Substitutions in a nanobody against Actinomyces adenosylmethionine decarboxylase

The target is adenosylmethionine decarboxylase from Actinomyces, possibly a single domain of it.

Target sequence: MRAGICSVTYGFHGAQHDRLNDPGLVHAALVEAAASAGLTAVASTHHAFEPQGLSAVVLLSESHIAAHTWPETGRAYVTLTSCKAMSRRAIEALGEQLAARLGASGVESRAVSLSEEGPR

Starting nanobody, numbered sequentially rather than by an antibody scheme: QVQLVESGGGSVQAGGSLRLSCAASGTTLKIYLMGWFRQAPGKEREGVAALRTGDGSTYYADSVKGRFTVSLDNAKNTVYLQMNSLKPEDTALYYCAASFVNSPPTLPENNYFYWGQGTQVTVSA

In silico complex, binder last:
Amino acid sequence: MRAGICSVTYGFHGAQHDRLNDPGLVHAALVEAAASAGLTAVASTHHAFEPQGLSAVVLLSESHIAAHTWPETGRAYVTLTSCKAMSRRAIEALGEQLAARLGASGVESRAVSLSEEGPR
Amino acid sequence: QVQLVESGGGSVQAGGSLRLSCAASGTTLKIYLMGWFRQAPGKEREGVAALRTGDGSTYYADSVKGRFTVSLDNAKNTVYLQMNSLKPEDTALYYCAASFVNSPPTLPENNYFYWGQGTQVTVSA
Repeated sequence: MRAGICSVTYGFHGAQHDRLNDPGLVHAALVEAAASAGLTAVASTHHAFEPQGLSAVVLLSESHIAAHTWPETGRAYVTLTSCKAMSRRAIEALGEQLAARLGASGVESRAVSLSEEGPR
Repeated sequence: QVQLVESGGGSVQAGGSLRLSCAASGTTLKIYLMGWFRQAPGKEREGVAALRTGDGSTYYADSVKGRFTVSLDNAKNTVYLQMNSLKPEDTALYYCAASFVNSPPTLPENNYFYWGQGTQVTVSA
């Protein structure tokens, strides 16, 4: 078993204005994404900005997933930190899942991993 | 899409009782946090009571402790607010709210993501 931290940043473009401005939809998307990654949600909050846009965070047992949205430009960013390793395929699949929920036409991602695995 | 529908509002004289209901539907995600909020005319909306569905734990605003009780009927997916010893200052539009996150019961409204339309409670002196 590997101990470590994997952090992924997703950038979405072409997302639907009304979805990016819907706290309930964004909340569900984050909770579903955390569940798909096998992570347990323990708290959440959000802030809706005037005239539009929101920041939402779901606290996980040992990590987090957060979203920041710009409905006016159809852009959103999601950061996921996980105590579990994620394959490149899993990272890409999760990005596609989130894009579908936000109605985004495209998604890109970058991942950073830090391992605390000792000598074996 | 989560739907929350409140019912049970009405008019009552001070000292009376009312029971509000909130039925939740329209989601496959488990609702772990349910809250009751109220907004009196000209005032900001405030948290009244909250319930964590998994363990039944509750939290109440000081202004309603001992008079209001929140409870859950899992079979009907319905949360209730029993309001006893009602006072004129309890007059407000009462909202049900929900979250998919399994947190301790809490009153800040920013922890809630789905809201009902509200049901009016009017308490006459």

All structures and binding changes here are computed predictions, not measurements.

Predicted binding of the target deteriorates sharply after L29W and V101Y. In the starting binder, Leu29 of CDR1 rests against the target's Ala28 and Glu32, while Val101 of CDR3 fits against target His27 and the stretch from Ala41 to Ser44. The mutant has no reliable docked structure. Either aromatic ring may be too bulky for its site, but the pair cannot be separated.

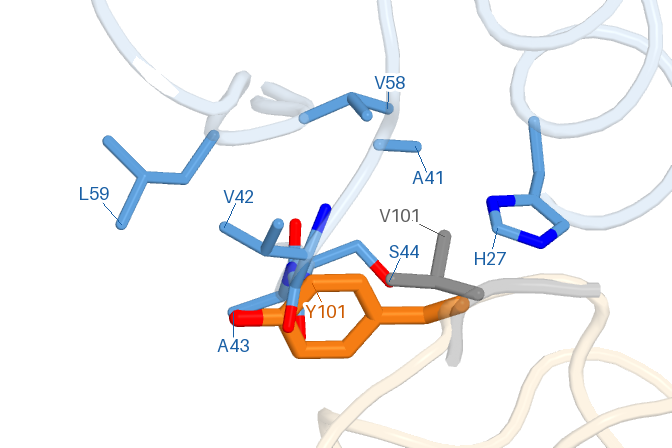
V101Y is overlaid on the earlier pose near target His27 and Ala41 to Ser44, with the old side chain gray, the new one orange and the target's residues blue. Here and below, any dashes link polar atoms that lie close in one sampled model; some don't hold up in repeat predictions, and the text doesn't count them.

The starting binder is altered in CDR3 by Y112W and Y114F. Its predicted grip is thereby greatly loosened, and its position on the target becomes uncertain. Binder Tyr112 only grazes target His46, whereas Tyr114 lies against target Gly24 and His27 and hydrogen-bonds to the Gly24 backbone. Phenylalanine lacks the hydroxyl that probably makes this bond, though the larger ring at 112 could also be responsible.

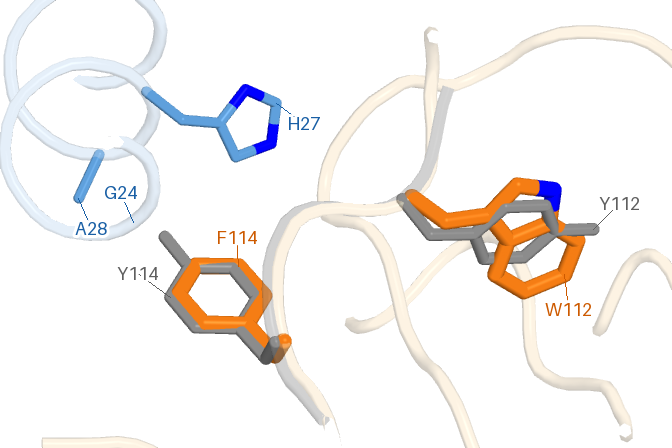
Y114F and Y112W are overlaid on the earlier pose beside target Gly24, His27 and Ala28.

My reading of the prediction is that L29N with Y112H weakens binding substantially. Asparagine puts a polar amide where the binder's leucine meets target Ala28 and Glu32, and histidine offers a smaller, more polar ring at 112. No dependable complex emerges to show which matters.

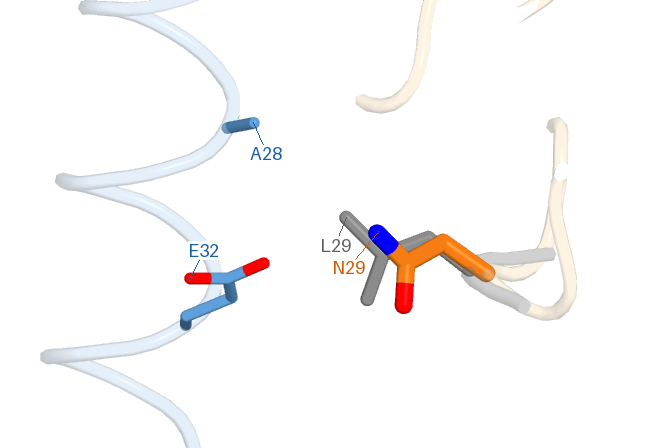
L29N is overlaid on the earlier pose next to target Ala28 and Glu32.

Relative to the best design so far, still the starting sequence, S99L greatly weakens the predicted association. Binder Ser99, in CDR3, sits just within reach of target His27 and Ser44, and with leucine there the binder finds no convincing placement. I infer that the space is tight, so that a much larger side chain disturbs the loop or crowds the target.

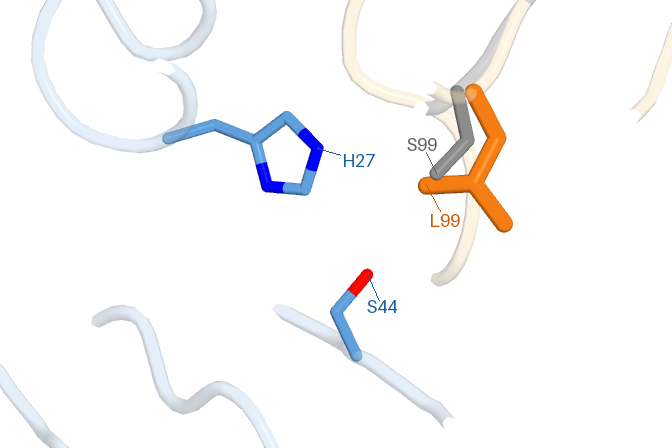
S99L is shown with target His27 and Ser44.

I'd call L29F with F113L a heavy loser for predicted binding. The ring of binder Phe113 spans target Pro23, His27, Ser44, Thr45 and His46, bridging a helix and a strand. Leucine keeps the hydrophobic character but not the broad, flat face. That is a plausible cost, although the mutant docks unreliably and also carries extra bulk at 29.

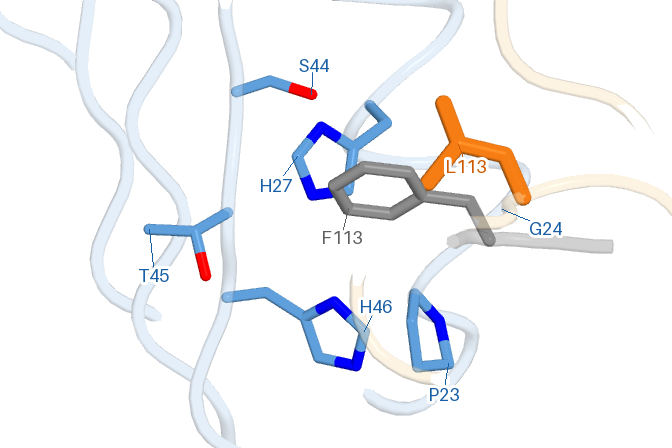
F113L is shown among target Pro23, His27 and Ser44 to His46.

Modelled binding deteriorates severely after L29V alone. Valine is shorter than leucine and branches closer to the backbone, which might alter how CDR1 meets target Ala28 and Glu32, but there is no trustworthy pose to check. Since this position can upset the prediction by itself, the earlier pairs involving it say little about their other substitution.

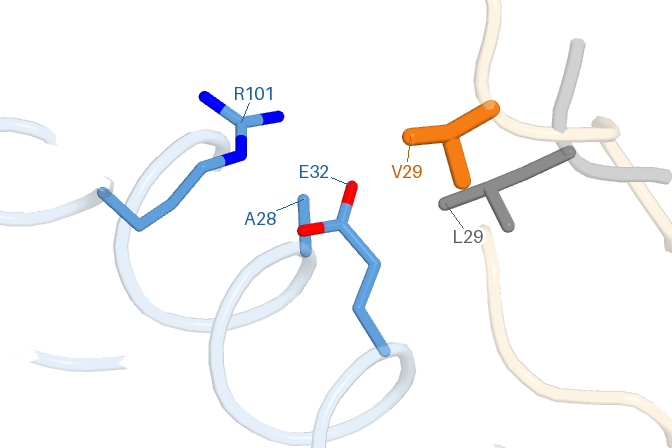
L29V is shown near target Ala28, Glu32 and Arg101.

The binder is next altered by Y112H alone. Its computed hold on the target becomes far looser, with no settled binding arrangement. The tyrosine's glancing contact with target His46 does not explain so large an effect. Perhaps Tyr112 supports the shape of CDR3, positioning the neighbours that do engage the target.

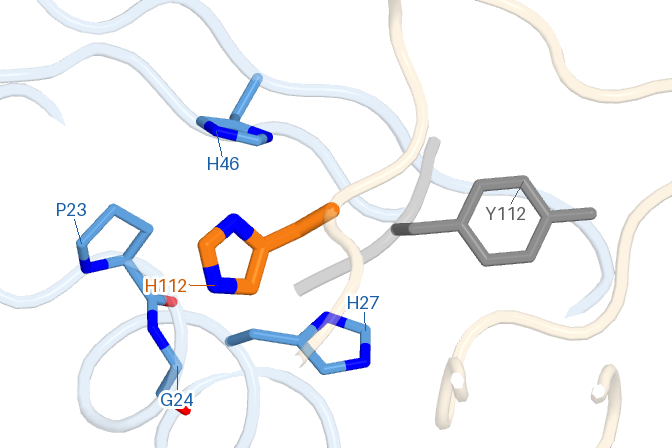
Y112H is overlaid on the earlier pose with target Pro23, Gly24, His27 and His46.

My expectation from the calculation is that L29S with Y114W weakens binding greatly. Serine removes most of the binder's nonpolar surface facing target Ala28. Tryptophan remains aromatic at 114, but its hydrogen-bond donor points differently from the tyrosine hydroxyl and may miss target Gly24. The complex is too uncertain to confirm either idea.

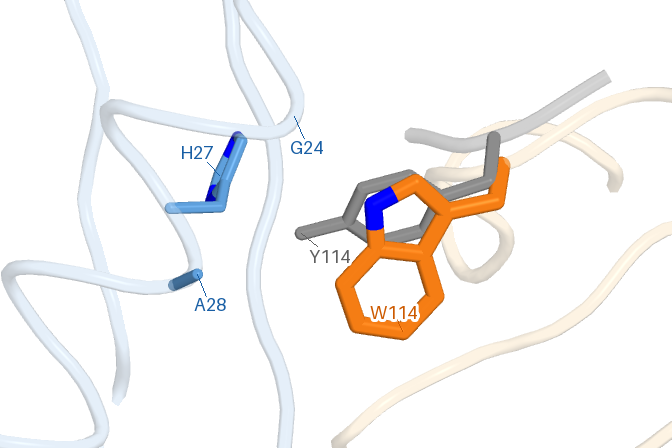
Y114W is shown beside target Gly24, His27 and Ala28.

Compared with the best design so far, S99A with F113Y clearly weakens the modelled association. Here the contacts can be read. Binder Ala99 only brushes target His27. Tyr113 keeps the packing on target Pro23, His27 and His46 and hydrogen-bonds to Ser44, but no longer rests on Thr45. Elsewhere, binder Val101 loses target His27 and Ala41, and binder Asn111 loses its hydrogen bond to Thr45. The loop seems to shift, and the new bond does not make up for it. The starting sequence stays.

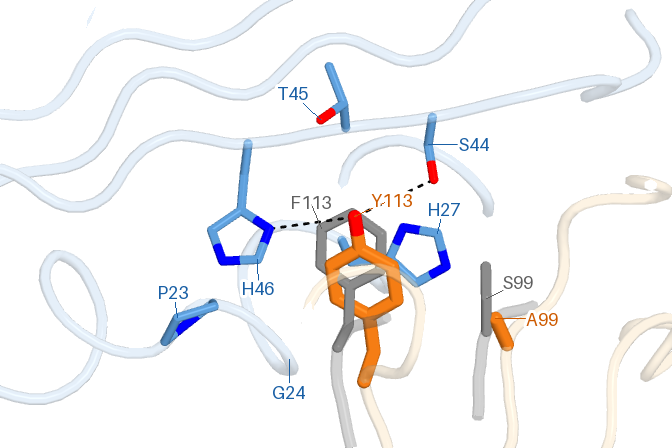
F113Y and S99A are shown with target Pro23, His27 and Ser44 to His46.

I'd call L29G with N111S a clear winner for predicted binding. Gly29 gives up the leucine's packing and makes no persistent target contact, while neighbouring binder Lys30 gains a salt bridge with target Glu32. In CDR3, Ser111 trades the asparagine's hydrogen bond to target Thr45 for one to the backbone of Ser44. Glycine may let CDR1 adopt a shape closed to the other residues tried, and the short serine may sit closer to the target strand. Neither can be credited alone, and both carry forward as the best design so far.

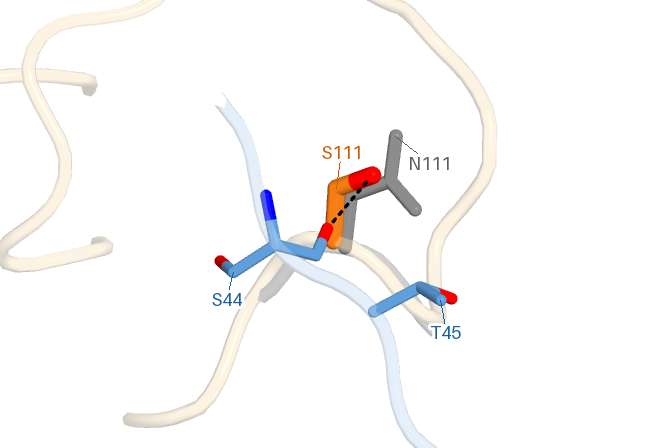
N111S is shown next to target Ser44 and Thr45.

Computed binding deteriorates steeply when Y112D is added to this design. Aspartate replaces the binder's large aromatic ring with a short, charged group near target His46, and no credible complex results. Histidine was also costly here, so I suspect the loss of tyrosine more than the charge.

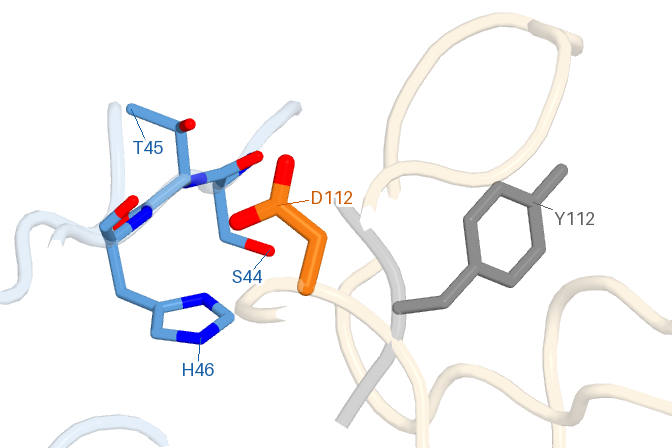
Y112D is overlaid on the earlier pose near target Ser44, Thr45 and His46.

The same design is altered by Y112A. Its predicted grip is thereby much loosened, again without a reliable placement. Alanine adds neither charge nor bulk, so the tyrosine itself appears to be needed. Given how little it touches the target, a role within the binder's own loop remains my best inference.

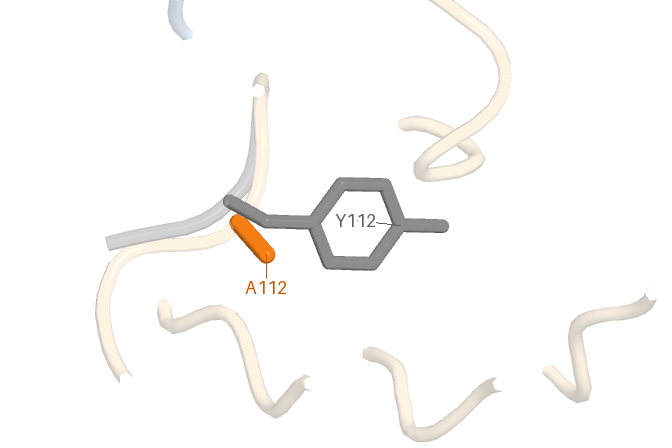
Y112A is overlaid on the earlier pose, with no target residue close enough to be drawn.

My reading of the prediction is that F100L strengthens binding greatly. In the best design so far, CDR3's Phe100 packs against target His27 and Ala28, and its backbone hydrogen-bonds to His27. Leu100 keeps all of this and recovers the contact with target Val31 that phenylalanine had in the starting design. Binder Ser99 now hydrogen-bonds to His27 too, while the salt bridge from binder Lys30 to target Glu32 disappears. The smaller, flexible leucine probably fits this helix face better and lets the loop settle around His27. F100L is carried forward.

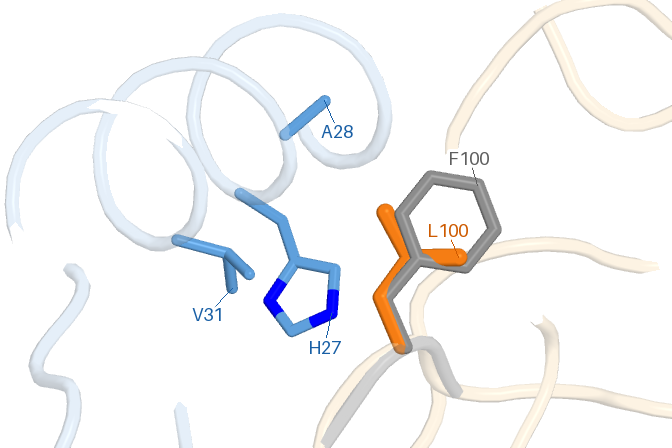
F100L is shown against target His27, Ala28 and Val31.

Relative to the best design so far, now with Leu100, S103R and Y114L greatly weaken the predicted association. Binder Ser103, in CDR3, lies at the fringe of target Val42 and Ala43, where a long, charged arginine has no obvious partner. Leucine at 114 has neither the ring nor the hydroxyl with which tyrosine meets target Gly24 and His27. Docking is unreliable, and either could be the cause.

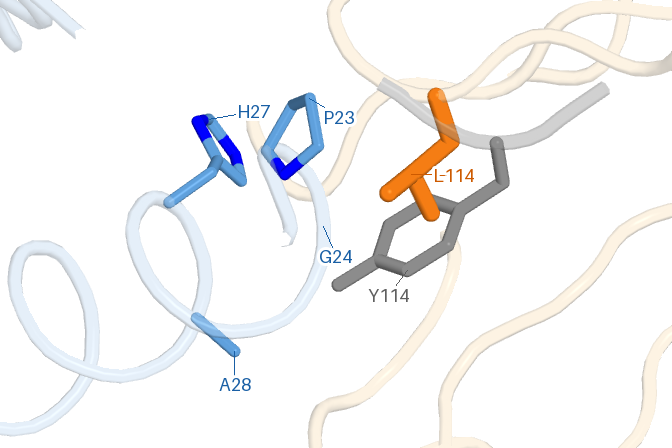
Y114L is shown with target Pro23, Gly24, His27 and Ala28.

I'd call F113S with Y114S a major loser for modelled binding. The binder's adjacent rings together cover target Pro23, Gly24, His27 and Ser44 to His46. Serines probably cannot fill that space, and a serine hydroxyl is unlikely to reach as far as tyrosine's. The mutant yields no dependable complex.

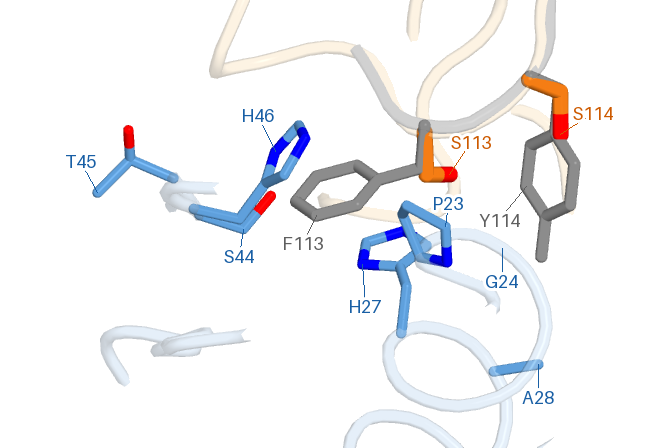
F113S and Y114S are overlaid on the earlier pose across target Pro23, Gly24, His27 and Ser44 to His46.

Predicted binding deteriorates drastically after L100S and Y112L, leaving the binder's position unresolved. Serine at 100 could keep the backbone hydrogen bond but offers little nonpolar surface to target Ala28 and Val31. Every single replacement of binder Tyr112 has also been costly, so the cause is ambiguous.

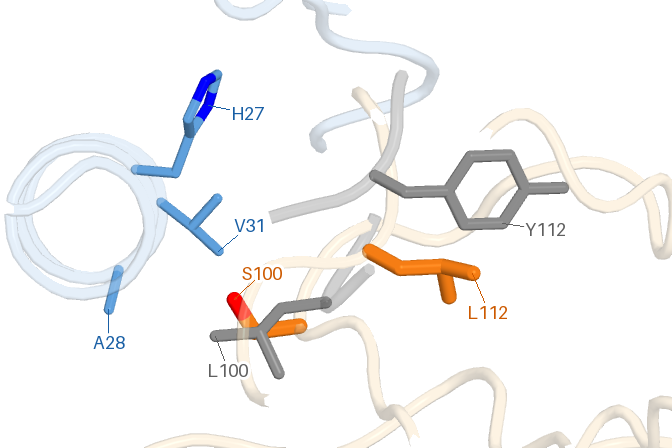
L100S and Y112L are shown with target His27, Ala28 and Val31.

The binder is altered by S99V and V101P. Its expected grip is thereby loosened severely, and no convincing complex forms. Valine at 99 removes the hydroxyl available to target His27 and adds bulk. Proline at 101 constrains the backbone where valine fits against target His27 and Ala41 to Ser44. Either might distort this part of CDR3, and neither is kept.

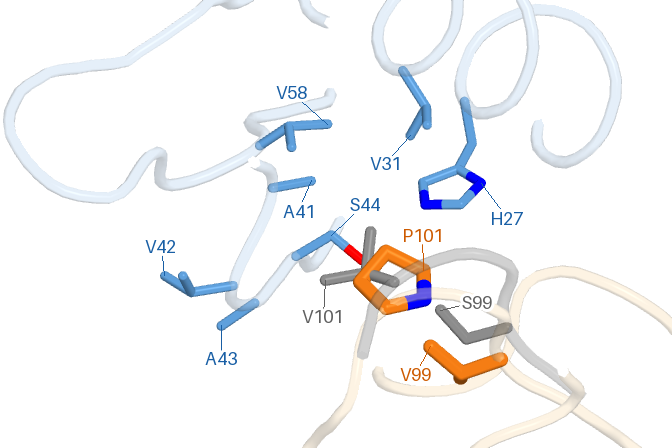
V101P and S99V are shown near target His27, Val31 and Ala41 to Ser44.

The best design overall carries L29G, F100L and N111S. It is predicted to bind far better than the start, with a confidently modelled interface.

Final sequence: QVQLVESGGGSVQAGGSLRLSCAASGTTGKIYLMGWFRQAPGKEREGVAALRTGDGSTYYADSVKGRFTVSLDNAKNTVYLQMNSLKPEDTALYYCAASLVNSPPTLPENSYFYWGQGTQVTVSA

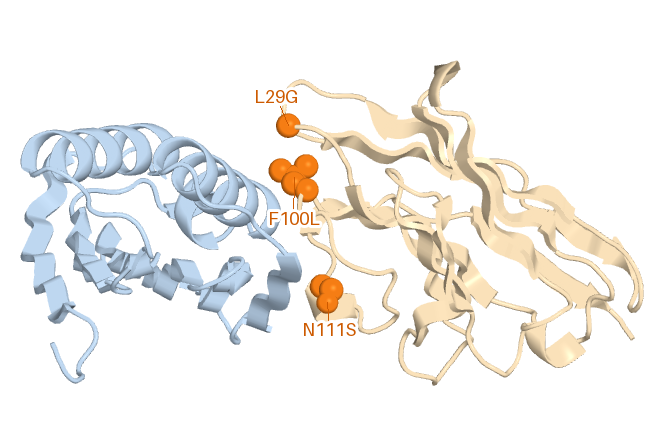
The final complex is shown with the target pale blue, the binder pale orange and the side chains that differ from the start as orange spheres.

The predictions favor a CDR3 that surrounds target His27 and bridges its helix to the nearby strand. On the helix side, they favor a small hydrogen-bonding serine at binder position 99, leucine rather than phenylalanine at 100 against target Ala28 and Val31, and Tyr114 reaching the Gly24 backbone. Compact Val101 and the flat ring of Phe113 each link His27 to the strand. Along that strand, binder Asn110 hydrogen-bonds through backbone atoms with target Thr45 and His46, and Ser111 bonds to the Ser44 backbone. At the edge, the binder's framework Gln1 hydrogen-bonds to target Asp22 and rests on Leu25.

The predictions also favor glycine at binder position 29, though it is tested only alongside Ser111, and keeping Tyr112 despite its slight contact. Leucine at 99, valine at 29 and histidine, aspartate or alanine at 112 are each strongly disfavored on their own. Replacing Val101, Phe113 or Tyr114 also looks best avoided, although that evidence comes only from paired substitutions.